# Mutational analysis of a minibinder against a DUF669 domain-containing protein

The target is a DUF669 domain-containing protein, and the sequence studied may represent just one domain of it. Its site combines a short helical stretch, several strands and the surrounding loops, with both aromatic and charged side chains.

Target sequence: MSEDIRGKEMDWDDEVAVNKYTLLPEGDYDFVVESFERGRYEGGDKVPPCKRALLKIRVDAPEGTTVMTESLFLYKGMEWKLAEFFLSLGAEEVNGHVKMNWQMVPQATGRARIEVTSDRKDPEKKYNHVKNYLPKPKKTFKAGDF

The starting binder has 78 residues, forming two helices joined by a glycine-rich loop.

Starting sequence: SREEILEALARRIRFLSNQFASAEAFIQAYLRRQQEGGGGGEEEEEEERFFQEAKQKRRQVVDRLRDLKKAYRRIAAQ

Predicted starting complex, target first:
């Protein structure tokens, strides 16, 4: 509800609450971690309460820019996804494991496969979501397989 | 060197095997709890998304492991 048309105007250059982000086609893109916050998952039927990383993943592509909100659960059942994420940022595997280094995460760059997802409440509403993170190529055994 | 290549493949196979085990453990735990008839919480959608991701990862890793093991055997036989 506008308070008063004559009392509050917007300039042509004002930011309007619209979707200023582009829906990107599915594919592989470079991303930047725009922001990272530590949070907590309160638990659900399948996953117990645990810490979680709240990430803003930005992709700038020729089609436009999108920012995705993504979670990573700090939960043993999700180790594979945590490893996938850090390998994408350039971390190294040592003895079958990847050591998490959250200090490297803000503004870090990586690669990800991005998909288009429909909102479950409104199937007409679509948004981008990280499908999986992709490892950065290593000079040894060029990451043809990893 | 040939030995260096084989060692790198073995390391990659070991790492992917660990990823498979992690994803498989989550998938089986999820299916077990689903059979027990858990309540429909508001977090169900996010957890289901992770379940689907784990299944995709498992499928991806199985395919990669198969290819890597074939490469290992081929190079080891040279």
């Amino acid at each position: 509800m506008s308070e008063d048309i004559r009392g509050k105007e917007m300039d042509w250059d004002d930011e309007v609450a619209v979707n200023k982000y582009t829906l990107l086609p599915e594919g592989d893109y470079d991303f930047v971690v725009e922001s990272f916050e530590r949070g907590r998952y309160e638990g659900g039927d399948k996953v117990p309460p645990c810490k979680r990383a709240l990430l803003k993943i930005r992709v700038d592509a020729p089609e436009g820019t999108t920012v995705m909100t993504e979670s990573l659960f700090l939960y043993k059942g999700m180790e594979w996804k945590l490893a996938e994420f850090f390998l994408s940022l350039g971390a190294e595997e040592v003895n079958g494991h990847v050591k998490m280094n959250w200090q490297m995460v803000p503004q870090a760059t990586g690669r990800a496969r991005i998909e288009v997802t429909s909102d479950r409440k409104d199937p007409e509403k679509k948004y981008n979501h990280v499908k999986n993170y992709l490892p950065k190529p290593k000079k040894t055994f060029k990451a043809g397989d990893f | 060197s040939r030995e260096e290549i084989l060692e790198a493949l073995a390391r990659r196979i070991r790492f992917l095997s660990n990823q498979f085990a992690s994803a498989e453990a989550f998938i089986q735990a999820y299916l077990r709890r689903q059979q027990e008839g858990g309540g429909g919480g508001e977090e169900e959608e996010e957890e289901e998304r992770f379940f689907q991701e784990a299944k995709q990862k498992r499928r991806q890793v199985v395919d990669r492991l198969r290819d890597l093991k074939k490469a290992y055997r081929r190079i080891a036989a040279q």

All structures and binding effects described here are computed, and none has been measured. Mutations always refer to the binder. Each variant is built on and compared with the template, meaning the best design up to that point.

## R12G and K57D

R12G with K57D is predicted to destabilize the complex severely, leaving no reliable pose. In the template, R12 of the first helix lies near the like-charged target K138, while K57 of the second rests on target W80 and forms a salt bridge with E84. Aspartate would turn that attraction into repulsion, and glycine tends to loosen helices, so either mutation could be responsible.

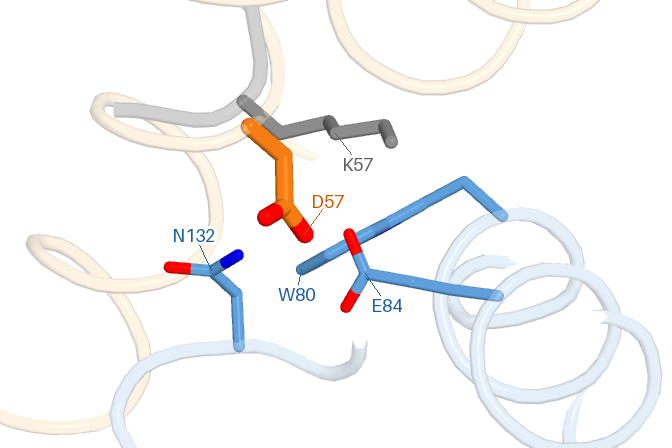
K57D laid onto the earlier design's pose near target W80, E84 and N132, with the old side chain gray, the new one orange and target residues blue. Only one of the repeated predictions is pictured each time, with dashes for its possible hydrogen bonds; some don't hold up in repeat predictions, and the text doesn't count them.

## S22Y and R33Q

With S22Y and R33Q, both in the first helix, computed binding goes down. S22 sits against target W80 and hydrogen-bonds to its backbone, whereas tyrosine lies against target K76 and E79 instead. Binder A23 also loses W80, suggesting that the ring is too bulky for this close approach. Q33 keeps the arginine's contacts with target D45 and K46, making it the less likely cause.

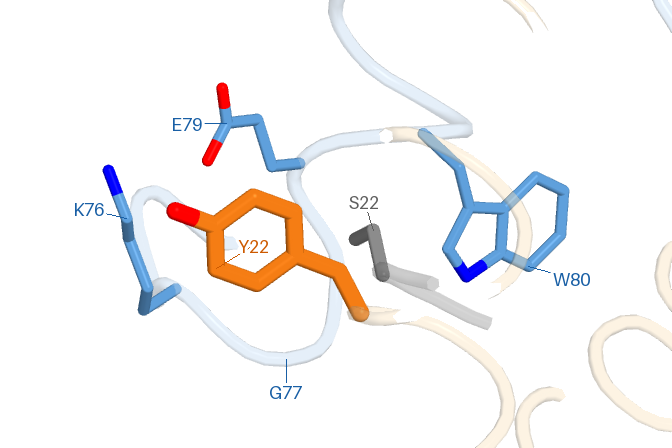
S22Y with target K76, G77, E79 and W80.

## Y30H, F50L and A54Y

Combining Y30H, F50L and A54Y makes the modelled interaction much weaker, and its geometry becomes uncertain. The template's F50 lies among target S71, F73, M78 and K81, a surface that leucine may fill less well. A54 directly faces target W80, probably leaving little room for tyrosine. Histidine also shrinks the ring that Y30 offers to target K46.

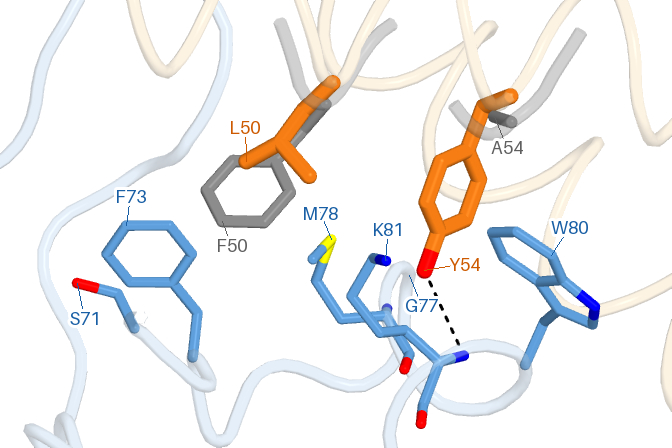
F50L and A54Y with target S71, F73, G77, M78, W80 and K81.

## F26Y and E53V

The pair F26Y and E53V lowers computed binding and yields no dependable pose. F26, in the first helix, nestles against target V47, Y75 and G77, where an added hydroxyl may be hard to accommodate. Valine cannot reproduce the salt bridge from E53 to target K81 or its hydrogen bond to H129, and it suits a helix less well.

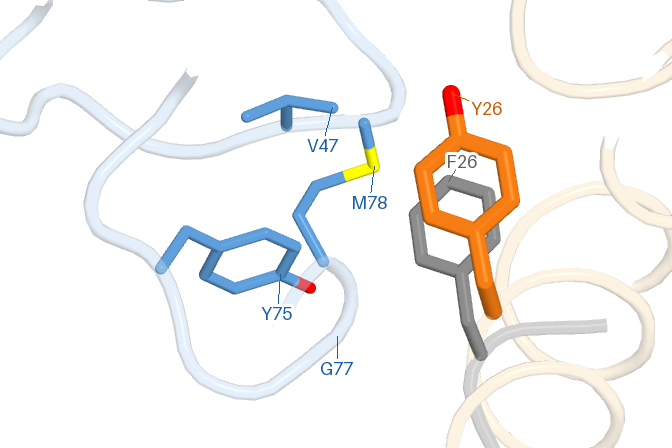
F26Y with target V47, Y75, G77 and M78.

## F26L, E48R and L68F

Computed binding drops sharply with F26L, E48R and L68F, and the binder cannot be placed with confidence. Of the original residues, only F26 contacts the target consistently, so losing its flat ring is the most direct explanation. Charge reversal at position 48 or added bulk at 68 could also disturb the second helix.

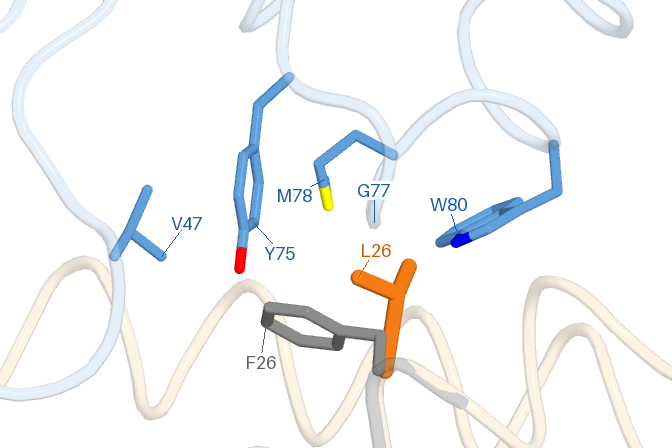
F26L laid onto the earlier design's pose near target V47, Y75, G77, M78 and W80.

## E46F and Q56T

E46F and Q56T leave the modelled interaction essentially unchanged. In the second helix, phenylalanine gives up the salt bridge to target R52 and the hydrogen bond to S71, but retains F73 and reaches Y41. Threonine loses the glutamine's contact with target K131. Aromatic packing and a new salt bridge from binder E44 to target K46 may offset these losses. The starting design remains the template.

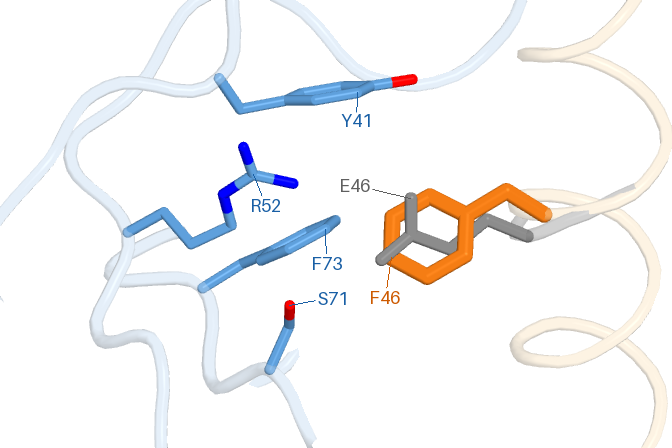
E46F with target Y41, R52, S71 and F73.

## R11S and E43H

Together, R11S and E43H are predicted to stabilize the complex, and this variant becomes the template. R11 has no persistent partner, while serine brushes target E93 and G96. In the connecting loop, histidine keeps the glutamate's contact with target Y41, and binder G41 gains a backbone hydrogen bond to target D45. A ring may suit the tyrosine better, though neither mutation is tested alone.

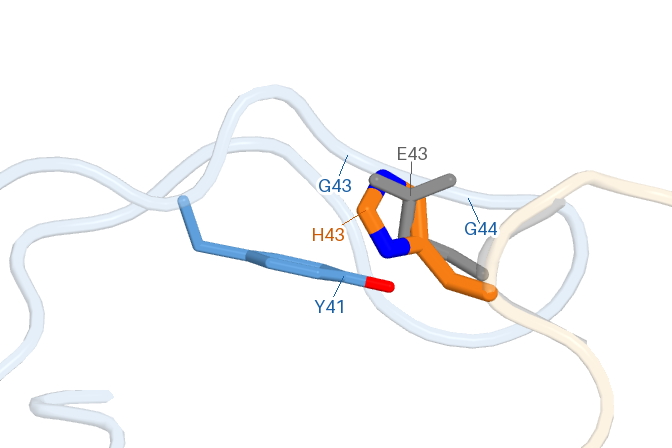
E43H with target Y41, G43 and G44.

## L9W, F15H and F50V

The modelled interaction gets far weaker with L9W, F15H and F50V, and no convincing pose emerges. F15 covers a largely nonpolar patch formed by target A83, L87, G96 and V98, with E93 alongside, for which polar histidine seems a poor match. Valine probably underfills the space F50 occupies, while tryptophan may crowd target F146, which L9 touches.

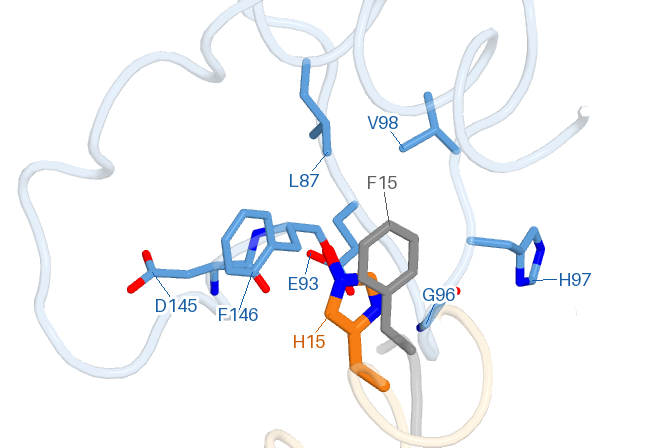
F15H with target L87, E93, G96, H97, V98, D145 and F146.

## Y30G and Q34L

Y30G and Q34L, late in the first helix, weaken the modelled interaction. Y30 lies against target K46, but glycine scarcely reaches it, and position 34 only grazes that lysine before and after mutation. Binder E48 and F51 pick up contacts with K46, apparently without making up for the missing ring or the flexibility of glycine.

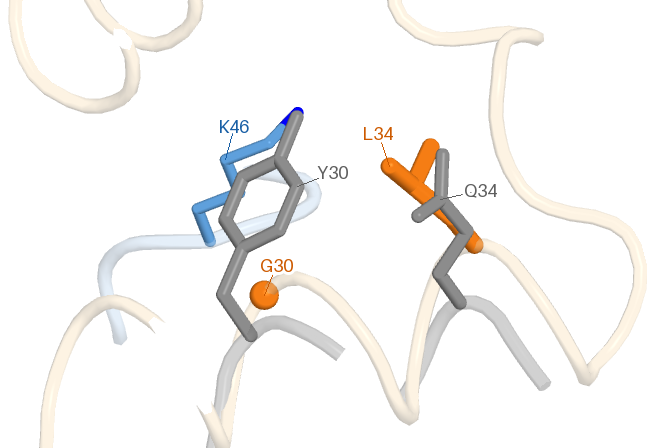
Y30G and Q34L with target K46.

## N18T, H43Y and E47K

N18T, H43Y and E47K are predicted to destabilize the complex greatly, with no well-defined pose. E47, early in the second helix, hydrogen-bonds to target Y41 and to the backbone from D45 to V47. Lysine cannot accept hydrogen bonds as a carboxylate does, and it brings positive charge near target K46. N18 only skims target G96 and H97, and tyrosine preserves a ring at position 43, so E47K is the likeliest cause.

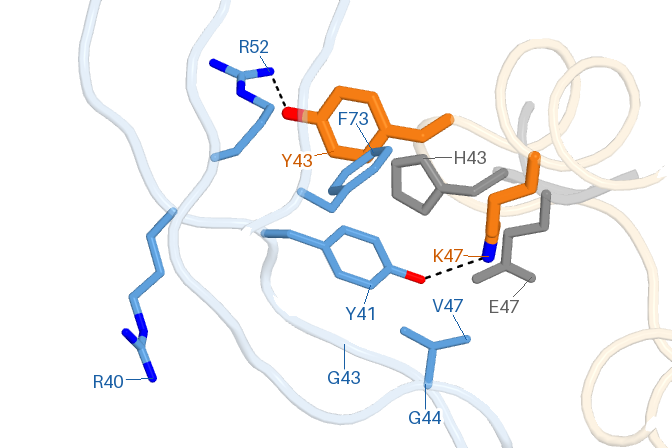
E47K and H43Y with target R40, Y41, G43, G44, V47, R52 and F73.

## Q19K, A23S and Q34M

With Q19K, A23S and Q34M, computed binding falls steeply and the binder's placement is unresolved. Q19 and A23, a helical turn apart, both rest on target W80, whereas Q34 is marginal to the interface. Added charge and polarity beside the tryptophan may be unfavorable, but the contacts do not fully explain so large an effect.

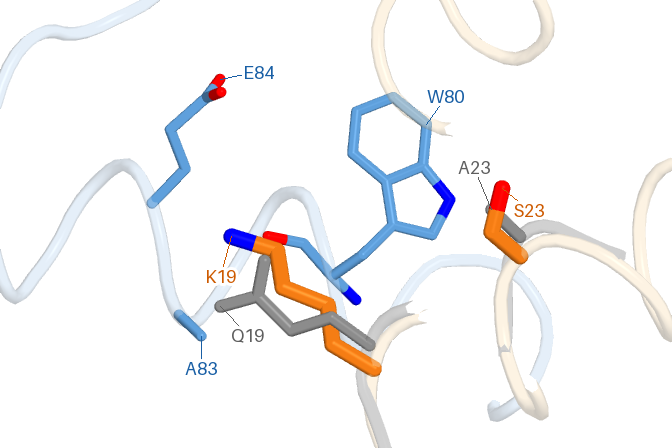
Q19K and A23S laid onto the earlier design's pose near target W80, A83 and E84.

## E53D and A54L

A much weaker modelled interaction follows from E53D and A54L, with no trustworthy pose. Both original residues contact target W80, and E53 also pairs with target K81. Aspartate keeps the charge but may be too short to serve both partners. Leucine, like tyrosine earlier, may overfill the space at position 54.

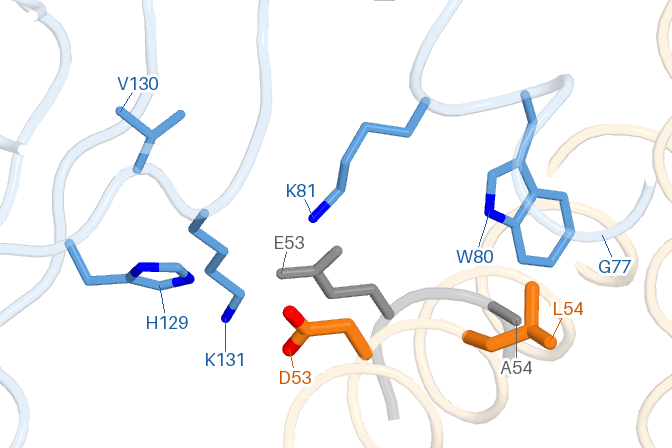
E53D and A54L with target G77, W80, K81, H129, V130 and K131.

## R33A

R33A alone raises computed binding and is carried into the template. Arginine and alanine both lie against target K46, so the contacts do not reveal the cause. Plausibly, alanine removes a positive charge beside the lysine while supporting the end of the first helix.

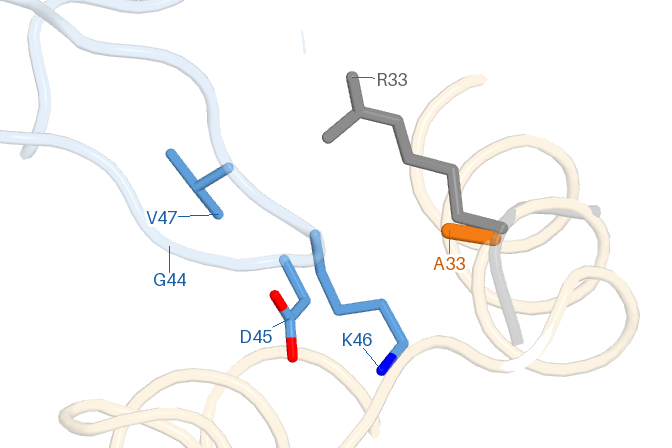
R33A with target G44, D45, K46 and V47.

## I5V, A8S and A25L

The modelled interaction gets stronger with I5V, A8S and A25L, and all three are retained. None of these first-helix positions has a lasting target contact in the template. V5 now meets target F146 and L25 reaches target K76 and G77, while S8 remains unengaged. Binder Q34 also gains a hydrogen bond to target K46. A broader contact surface may account for the gain.

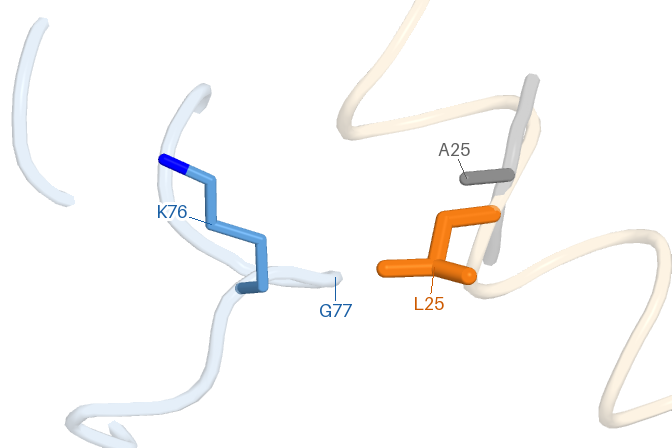
A25L with target K76 and G77.

## F26S, E45D and A54V

Computed binding goes down with F26S, E45D and A54V. S26 hydrogen-bonds to target Y75 and the G77 backbone but gives up the ring's contacts with K46 and V47. D45 of the binder gains a salt bridge to target R120, and V54 still touches target W80, although binder A23 no longer does. The new polar bonds seem insufficient to replace the lost packing, and valine may also shift the helices.

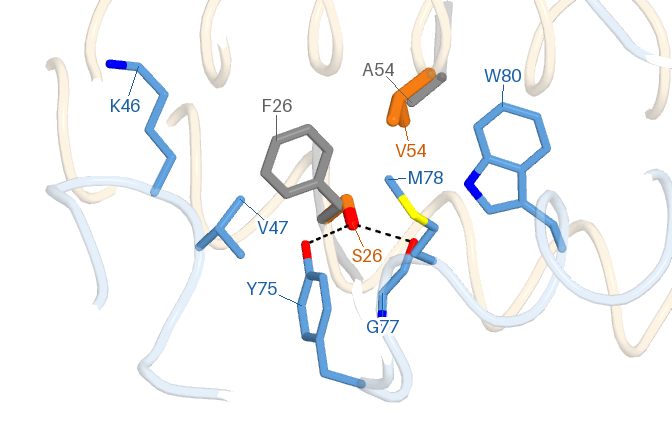
F26S and A54V with target K46, V47, Y75, G77, M78 and W80.

## R14S, S22R and E44Q

R14S, S22R and E44Q are predicted to destabilize the complex substantially, and no credible pose remains. S22 hydrogen-bonds to the target backbone at K76, E79 and W80, a tight setting that arginine, like tyrosine, probably cannot fit. Binder R14 lies against target G96 and E44 only grazes target R120, so these look like smaller losses.

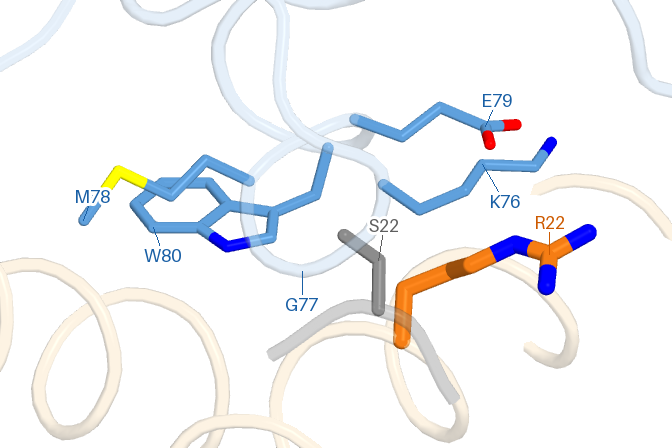
S22R with target K76, G77, M78, E79 and W80.

## N18K, L25H and E53Q

With N18K, L25H and E53Q, computed binding goes up, giving a new template. K18 hydrogen-bonds to target H97, which asparagine hardly reaches. H25 keeps target G77 and exchanges K76 for Y75, a contact that binder F26 loses. Q53 stays on target W80, replaces the K81 salt bridge with a hydrogen bond and adds another to the V130 backbone. Unlike valine or aspartate, glutamine preserves both length and polarity, which may explain its fit, although the gain belongs to the mutations jointly.

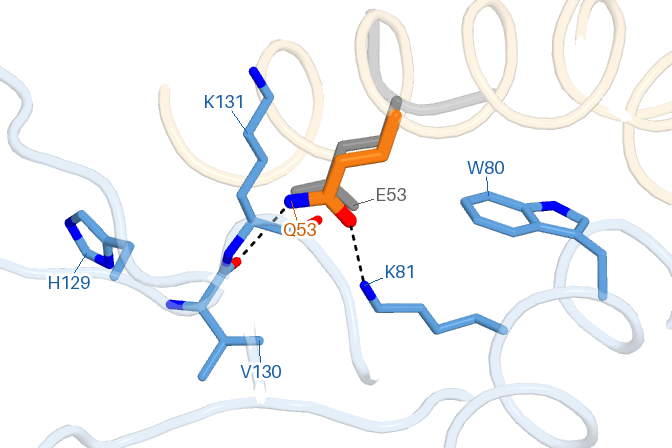
E53Q with target W80, K81, H129, V130 and K131.

## The final design

This last variant is the best overall, with a confidently modelled interface and much stronger predicted binding than the starting design. Relative to that design it carries I5V, A8S, R11S, N18K, A25H, R33A, E43H and E53Q.

Final sequence: SREEVLESLASRIRFLSKQFASAEHFIQAYLRAQQEGGGGGEHEEEEERFFQQAKQKRRQVVDRLRDLKKAYRRIAAQ

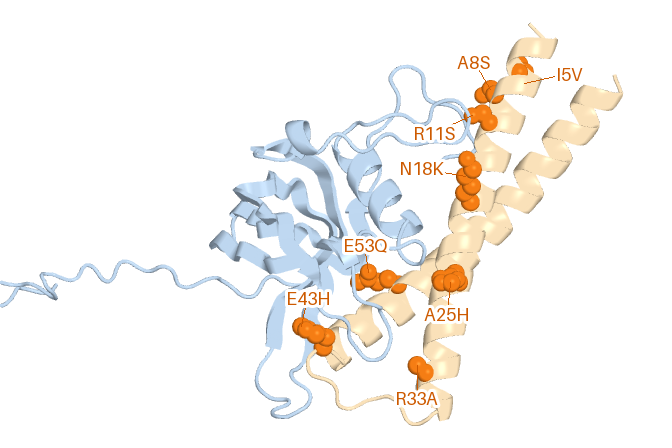
The final complex, with the target pale blue, the binder pale orange and side chains that differ from the start as orange spheres.

## What the target asks of a binder

The predictions favor a binder that surrounds target W80 with closely fitted side chains: small ones at S22, A23 and A54, and longer ones at Q19, Q53 and K57, the last also pairing with target E84. Phenylalanines at binder positions 15, 26 and 50 cover the neighboring nonpolar patches, around target L87, V47 and F73 respectively. Binder E47 holds the target's Y41 and adjacent loop backbone, while Y30 lies along target K46.

The edges appear more adaptable. There the predictions favor alanine over arginine at binder position 33, and they accommodate serine at 11, lysine at 18 and histidine at 25 and 43. Only R33A is tested alone, so the other preferences are inferred from combinations. The changes to avoid, on this evidence, are added bulk at 22 or 54, replacement of the three phenylalanines, a shorter side chain at 30 or 53, and charge reversal at 47 or 57.